# Fitting an antibody to an acidic and hydrophobic helix

This site asks a binder to cover a hydrophobic patch while accommodating the aspartates right beside it. Burying nonpolar side chains is generally favorable, but burying a carboxylate is costly unless it gets a polar partner. The target is a halobacterial output domain-containing protein from Halobacteriales, and the binder is an antibody Fv. All structures here are computed, so every binding effect is a prediction rather than a measurement.

Target sequence: MSSTARDRPQSAHVFVRTEHESLSDTVVRAVSTASGLAATPSSDADLSLDPLYTVIDPDALDTMFAGGAGAGTVTFDYHGYTVTAHGSGRVVLDA

Starting Fv: VH: EVQLVESGGGLVKPGGSLKLSCTASGFTFSDYSMSWVRQTPEKRLEWVAFIFPNVDNEYYPDTVKGRFTISRDNAENTLYLQMSSLKSEDTAIYYCARGKGAEFDYWGLGTTLTVSS VL: DIQMTQSPSSLSASLGGRVTITCKASQDIRNRLAWYQHKPGKGPRLLIHYASKLEPGIPSRFSGSGSGRDYSFSISNLEPEDVATYYCLQHKQGYSFGAGTKLELK

Modelled complex:
Amino acid sequence: MSSTARDRPQSAHVFVRTEHESLSDTVVRAVSTASGLAATPSSDADLSLDPLYTVIDPDALDTMFAGGAGAGTVTFDYHGYTVTAHGSGRVVLDA
Amino acid sequence: EVQLVESGGGLVKPGGSLKLSCTASGFTFSDYSMSWVRQTPEKRLEWVAFIFPNVDNEYYPDTVKGRFTISRDNAENTLYLQMSSLKSEDTAIYYCARGKGAEFDYWGLGTTLTVSS
Amino acid sequence: DIQMTQSPSSLSASLGGRVTITCKASQDIRNRLAWYQHKPGKGPRLLIHYASKLEPGIPSRFSGSGSGRDYSFSISNLEPEDVATYYCLQHKQGYSFGAGTKLELK
Repeated sequence: MSSTARDRPQSAHVFVRTEHESLSDTVVRAVSTASGLAATPSSDADLSLDPLYTVIDPDALDTMFAGGAGAGTVTFDYHGYTVTAHGSGRVVLDA
Repeated sequence: EVQLVESGGGLVKPGGSLKLSCTASGFTFSDYSMSWVRQTPEKRLEWVAFIFPNVDNEYYPDTVKGRFTISRDNAENTLYLQMSSLKSEDTAIYYCARGKGAEFDYWGLGTTLTVSS
Repeated sequence: DIQMTQSPSSLSASLGGRVTITCKASQDIRNRLAWYQHKPGKGPRLLIHYASKLEPGIPSRFSGSGSGRDYSFSISNLEPEDVATYYCLQHKQGYSFGAGTKLELK
């Protein structure tokens, strides 16, 4: 049955902000984990994420969602994913 | 040079509606978050709405949520504020502001809304 | 909501002098604070971002400092063009402005 494709865990595409993270940190962690690229550059490798500010303003993102229970979402493209960040702290990646 | 020019202010009765516009020039409008901030007659500044470069990514304080809608037309370099169910406390000078990080680095000269019976 | 208590509401100082304005937040805002200058008939002008960082093109006689809940803004060597109202803005959680400080020259 084609609907059994949902038997596979889908949580690998969903990340939740921890209490020690801002939402922008969660986005970076999510994309780093999914892509295998390092969250920050190293001097000897170019295998890292482009800075998040190249696609969305991370400080504005954090300002808008600091309360953690807000409605709303923001959607943008980053490293080949369509990223959806939720006011709840949920970050969803769609390739 | 960066320019933001607001328009559309006027006199409206309580319960009425009005749409403000802000025309941007001197920068790539579609790359920037934008905001509306108002100054009340008491000279207080109040944030009213914020929008990311992508449409449908907008935010409001509780005081205007459900009554005001911020939107943008990136092709026309124009920011909008649709206001409805206007109250006397919405009387203010409304500024268009460009986002830089979480702060606002350029502002227009403002357009005045008066809500009065 | 984060409330910003700005003091004083007004002040008067001599040309060439120095003034200090304060903002106190109702909670720790981790330097998410900006300072603005506002003159009648114009839009506000960003002077200081992230509590202490001078915006490019702003004279160095403007400065900001502070941390946690307590922030200060100073103008040294006051000039006639500094006559304005000054506002702090917190952006730790949403946006809240201080009530403003009107600066006049003696």

Numbering runs sequentially along each chain, without an antibody scheme. Binder residues are marked heavy or light.

The target helix spans Asp59 to Ala66. Initially, heavy Phe50, Phe52 and Tyr59 and light Tyr95 surround target Met64, while heavy CDR3 meets target Asp57 and Asp59. Heavy CDR2 also reaches a target strand, Thr73 to Thr75.

## 1. Light Lys92

With tyrosine in place of light Lys92, predicted affinity rises. Both side chains in this CDR3 position only graze target Asp62, Thr63 and Ala66, so the contacts do not explain the gain. This variant becomes the working design.

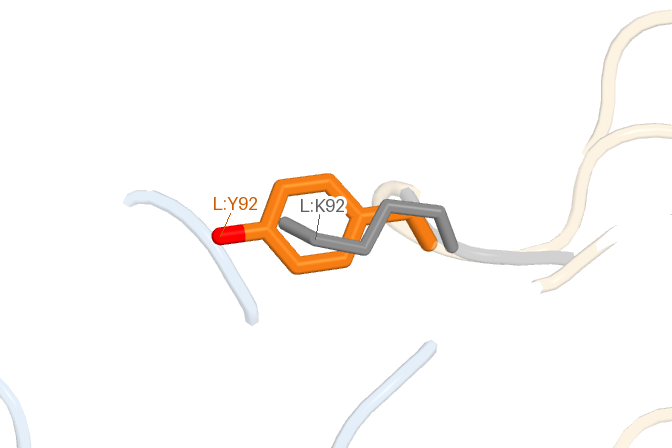
Tyrosine in place of light Lys92, with the old side chain gray and the new one orange; target residues, blue in close-ups, are too distant to appear here. In every panel, a dashed line is a polar contact in that particular model; the text counts only contacts that most of the models share.

## 2. Heavy Phe50 and Tyr59, light Tyr92

This variant puts aspartate in place of heavy Phe50, valine in place of heavy Tyr59 and leucine in place of light Tyr92, and scores far below the working design. The two heavy CDR2 rings normally cover target Ala60, Met64 and Phe65, whereas the variant cannot be placed reliably. Lost hydrophobic cover is plausible, but this comparison cannot single out a mutation.

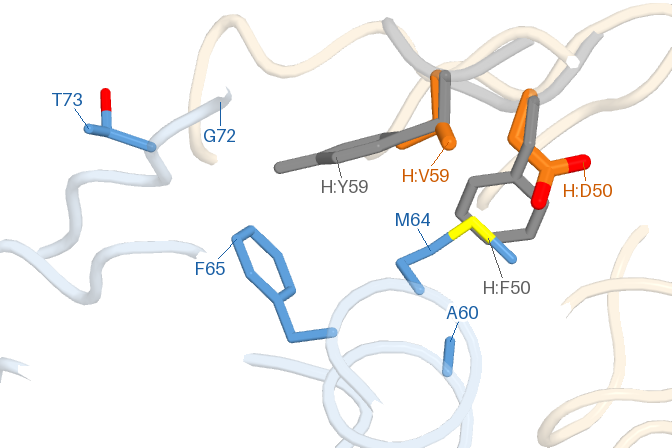
Aspartate in place of heavy Phe50 and valine in place of heavy Tyr59, overlaid on the earlier pose near target Ala60, Met64 and Phe65.

## 3. Heavy Phe50

Leucine in place of heavy Phe50 makes predicted affinity fall. The ring rests against target Ala60 and Met64, while leucine keeps no consistent contact. Hydrophobicity alone seems insufficient without the ring's reach and flat face, and phenylalanine stays.

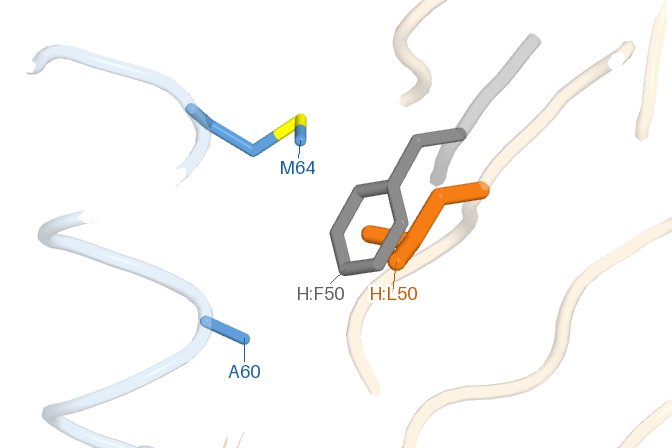
Leucine in place of heavy Phe50, with target Ala60 and Met64.

## 4. Heavy Tyr59

Leucine in place of heavy Tyr59 leaves predicted affinity essentially unchanged. Like tyrosine, it lies against target Met64 and Phe65, although heavy Phe52 loses contact with target Leu61 and Met64. An aromatic ring appears optional at heavy position 59, but the mutation is not carried forward.

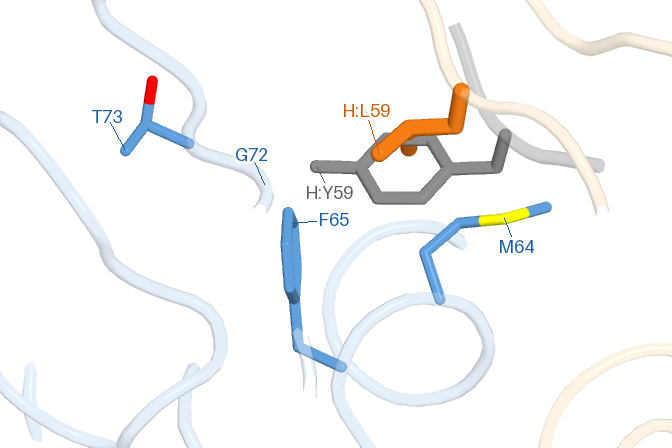
Leucine in place of heavy Tyr59, with target Met64, Phe65, Gly72 and Thr73.

## 5. Heavy Ala102

With glycine in place of heavy Ala102, the variant scores about level with the working design. This CDR3 residue trades packing against target Asp59 for a backbone hydrogen bond to target Asp57, and heavy Asn54 gains one to the backbone of target Thr75. These changes may offset each other. Alanine remains.

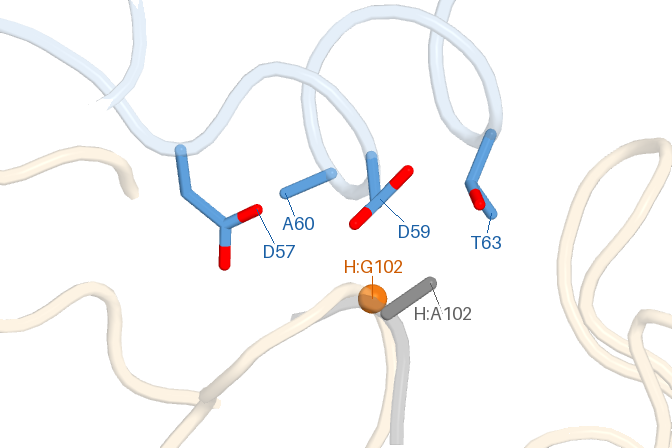
Glycine in place of heavy Ala102, with target Asp57, Asp59, Ala60 and Thr63.

## 6. Heavy Phe52

Put leucine in place of heavy Phe52 and predicted affinity falls sharply. In the working design, this CDR2 ring spans target Ile56, Ala60, Leu61, Met64 and Val74, bridging loop, helix and strand. The variant has no dependable binding geometry, probably because leucine cannot fill that broad patch.

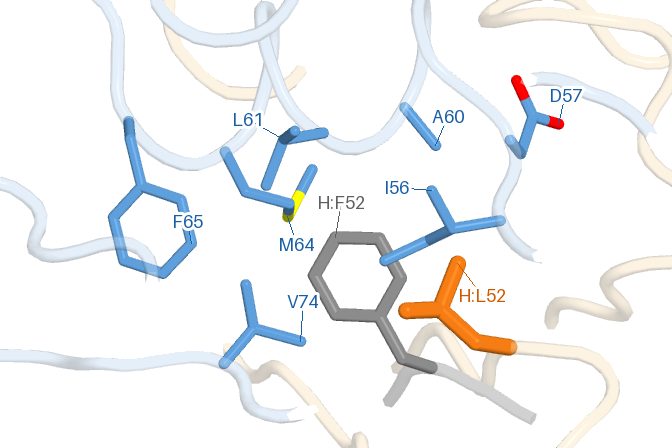
Leucine in place of heavy Phe52, with target residues including Ile56, Leu61, Met64 and Val74.

## 7. Heavy Phe50

Aspartate in place of heavy Phe50, now alone, scores far below the working design. No convincing complex emerges to replace the ring's packing against target Ala60 and Met64. A carboxylate here would presumably shed water without finding a partner. This mutation could account for variant 2 by itself, though that does not clear the other two.

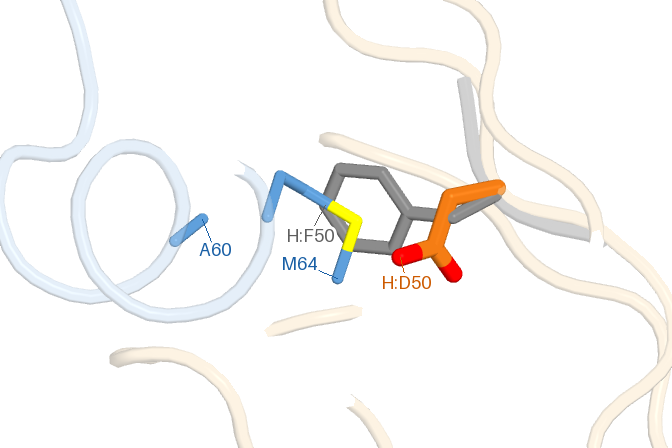
Aspartate in place of heavy Phe50, overlaid on the earlier pose beside target Ala60 and Met64.

## 8. Heavy Tyr59

With serine in place of heavy Tyr59, predicted affinity holds roughly steady. Serine still touches target Met64 but no longer reaches target Phe65. Since both leucine and serine are tolerated, this position probably contributes less than its contacts suggest. The working design keeps tyrosine.

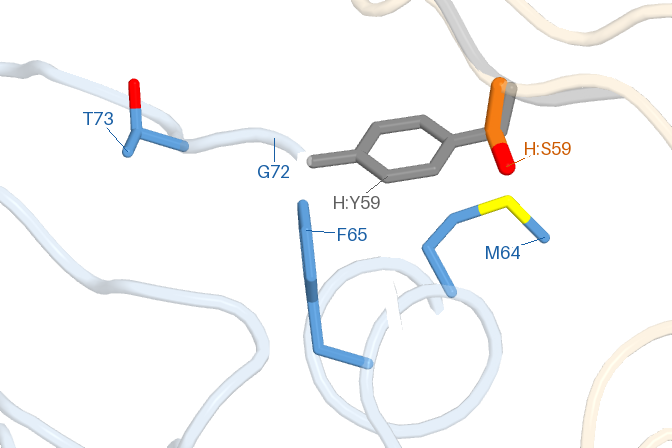
Serine in place of heavy Tyr59, with target Met64, Phe65, Gly72 and Thr73.

## 9. Heavy Asn57, light Tyr92 and Gln93

Combining leucine in place of heavy Asn57, glycine in place of light Tyr92 and arginine in place of light Gln93 makes predicted affinity fall steeply. Beforehand, heavy Asn57 touches target Val74, light Gln93 touches target Ala66, and light Tyr92 skims the helix. The new placement is too uncertain to interpret. Glycine might loosen light CDR3, but the effects cannot be separated, and none of the mutations is kept.

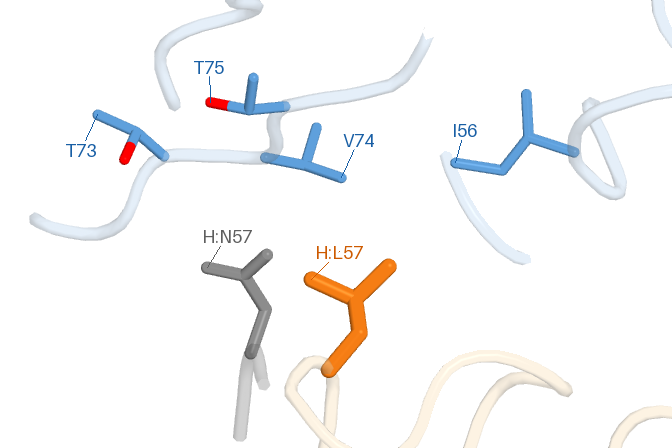
Leucine in place of heavy Asn57, with target Ile56, Thr73, Val74 and Thr75.

## 10. Heavy Phe50 and Ala102, light Tyr95

A variant with proline in place of heavy Phe50, valine in place of heavy Ala102 and phenylalanine in place of light Tyr95 scores far below the working design. The original residues together contact target Asp59, Ala60, Thr63 and Met64; the variant finds no trustworthy fit. It loses a ring, gains a branched side chain and drops a hydroxyl all at once, leaving the cause unresolved.

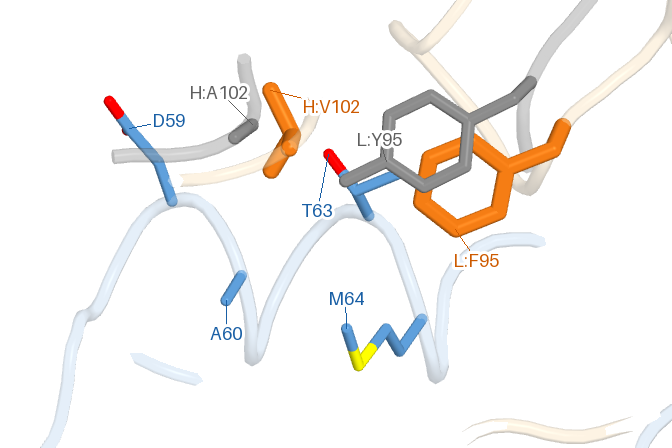
Valine in place of heavy Ala102 and phenylalanine in place of light Tyr95, with target Asp59, Ala60, Thr63 and Met64.

## 11. Heavy Phe52

With tyrosine in place of heavy Phe52, predicted affinity falls a long way. Only a hydroxyl is added, yet the modeled complex becomes unreliable. Phenylalanine sits among nonpolar target residues such as Ile56, Leu61 and Val74, where a hydroxyl may find neither room nor a hydrogen-bond partner. Phenylalanine is retained.

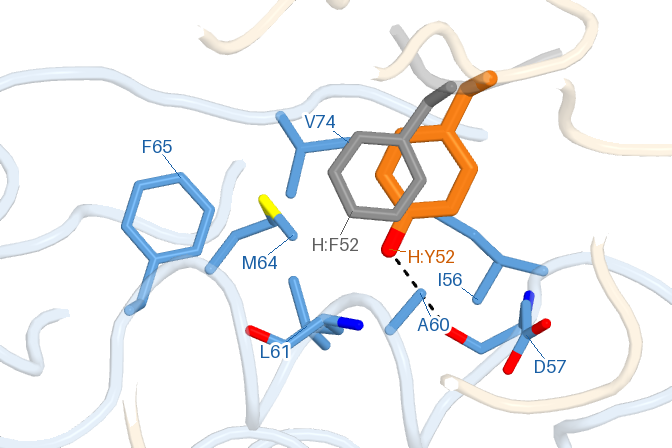
Tyrosine in place of heavy Phe52, with target residues including Ile56, Ala60, Leu61 and Val74.

## 12. Heavy Val55

Proline in place of heavy Val55 scores about even with the working design. This CDR2 position loses steady contact with target Val74, while heavy Asn54 gains a hydrogen bond to the backbone of target Thr75. The valine contact seems either minor or compensated, and proline is not adopted.

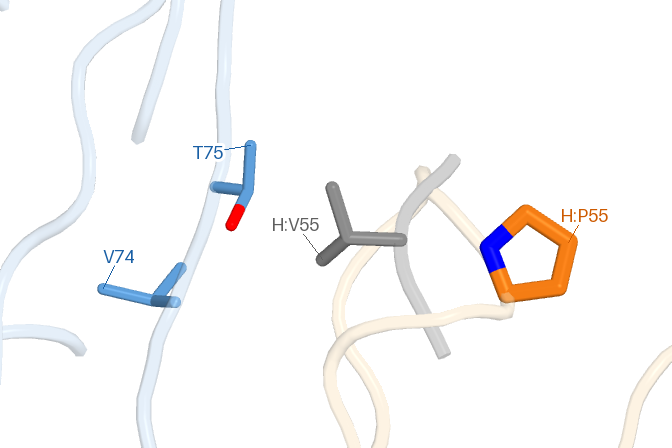
Proline in place of heavy Val55, with target Val74 and Thr75.

## 13. Heavy Ala102

Valine in place of heavy Ala102, on its own, makes predicted affinity fall drastically. Alanine fits against target Asp59, but the valine variant has no well-defined placement. Given that glycine is tolerated, crowding is the likely explanation, and it may contribute in variant 10 too. Alanine stays.

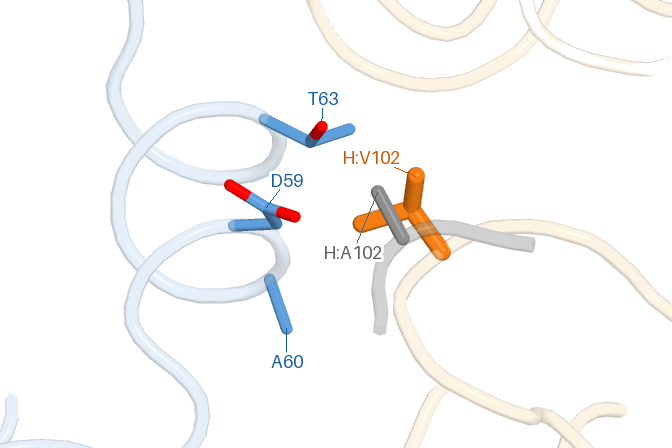
Valine in place of heavy Ala102, with target Asp59, Ala60 and Thr63.

## 14. Heavy Asn57

Lysine in place of heavy Asn57 scores above the working design and is carried forward. Where asparagine touches target Val74, lysine lies along target Thr73 and Val74 and hydrogen-bonds to the Thr73 backbone. Its long, amine-tipped chain may suit this strand better. Elsewhere, light Gln93 gains contact with target Gly67, while heavy Phe52 loses target Met64 and Val74.

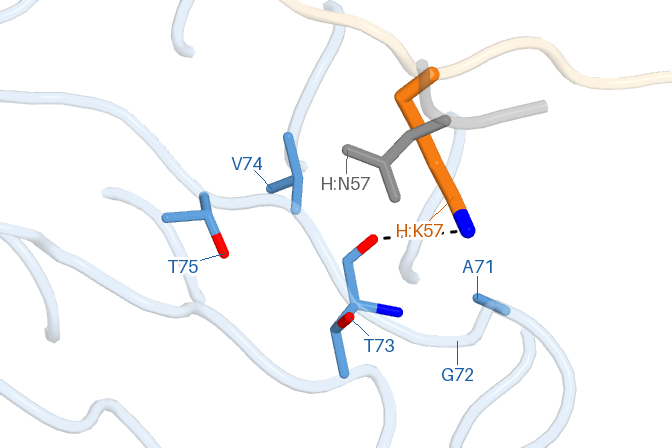
Lysine in place of heavy Asn57, with target Ala71 through Thr75.

## 15. Heavy Gly101, light His91 and Gly94

With arginine in place of heavy Gly101, arginine in place of light His91 and leucine in place of light Gly94, predicted affinity rises. All three join the working design.

Heavy Gly101 only brushes target Asp57 and Asp59, whereas arginine hydrogen-bonds to the former through its backbone and leans on the latter. Light Arg91 adds packing and a salt bridge with target Asp59, and light Leu94 adds contact with target Met64. Both light positions keep their backbone hydrogen bonds to target Thr63.

Heavy Phe52 also regains target Met64, and heavy Ala102 gains a backbone hydrogen bond to target Asp57 and contact with target Ala60. Heavy Lys57, however, loses its hydrogen bond to target Thr73 and its contact with target Val74. Better charge pairing and hydrophobic cover plausibly explain the gain, but no single mutation can be credited.

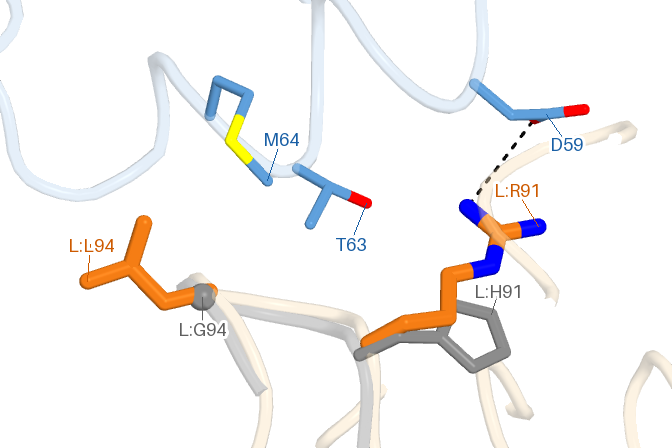
Arginine in place of light His91 and leucine in place of light Gly94, with target Asp59, Thr63 and Met64.

## The resulting design

Variant 15 is the best overall, with a confidently modeled interface and predicted affinity far above the starting Fv. It carries heavy Lys57 and Arg101 with light Arg91, Tyr92 and Leu94.

Final Fv: VH: EVQLVESGGGLVKPGGSLKLSCTASGFTFSDYSMSWVRQTPEKRLEWVAFIFPNVDKEYYPDTVKGRFTISRDNAENTLYLQMSSLKSEDTAIYYCARGKRAEFDYWGLGTTLTVSS VL: DIQMTQSPSSLSASLGGRVTITCKASQDIRNRLAWYQHKPGKGPRLLIHYASKLEPGIPSRFSGSGSGRDYSFSISNLEPEDVATYYCLQRYQLYSFGAGTKLELK

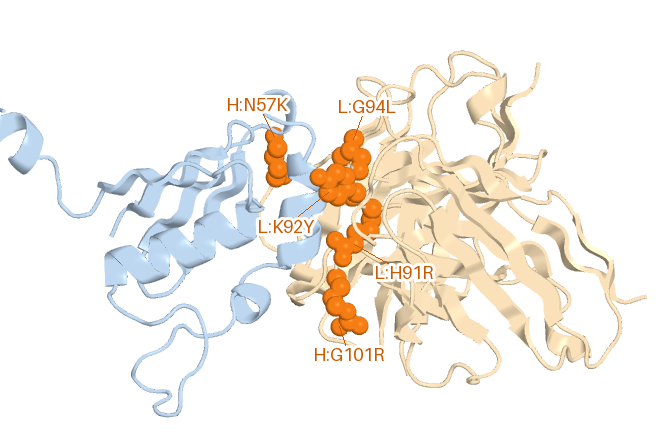
The whole final complex, with the target pale blue, the binder pale orange and side chains that differ from the start as orange spheres.

## What this target wants

The predictions favor phenylalanine at heavy positions 50 and 52, covering the patch around target Ala60 and Met64. Light Leu94 and Tyr95 extend that cover, and light CDR3 holds target Thr63 through backbone hydrogen bonds. At the acidic end, they favor arginine at heavy 101 and light 91, tested only together with light Leu94, and a small residue, alanine or glycine, at heavy 102.

Lysine at heavy 57 and tyrosine at light 92 each raise predicted affinity, although neither holds a firm contact in the final model. Heavy 59 tolerates leucine or serine, and heavy 55 tolerates proline. The predictions argue against leucine or especially aspartate at heavy 50, leucine or tyrosine at heavy 52, and valine's extra bulk at heavy 102.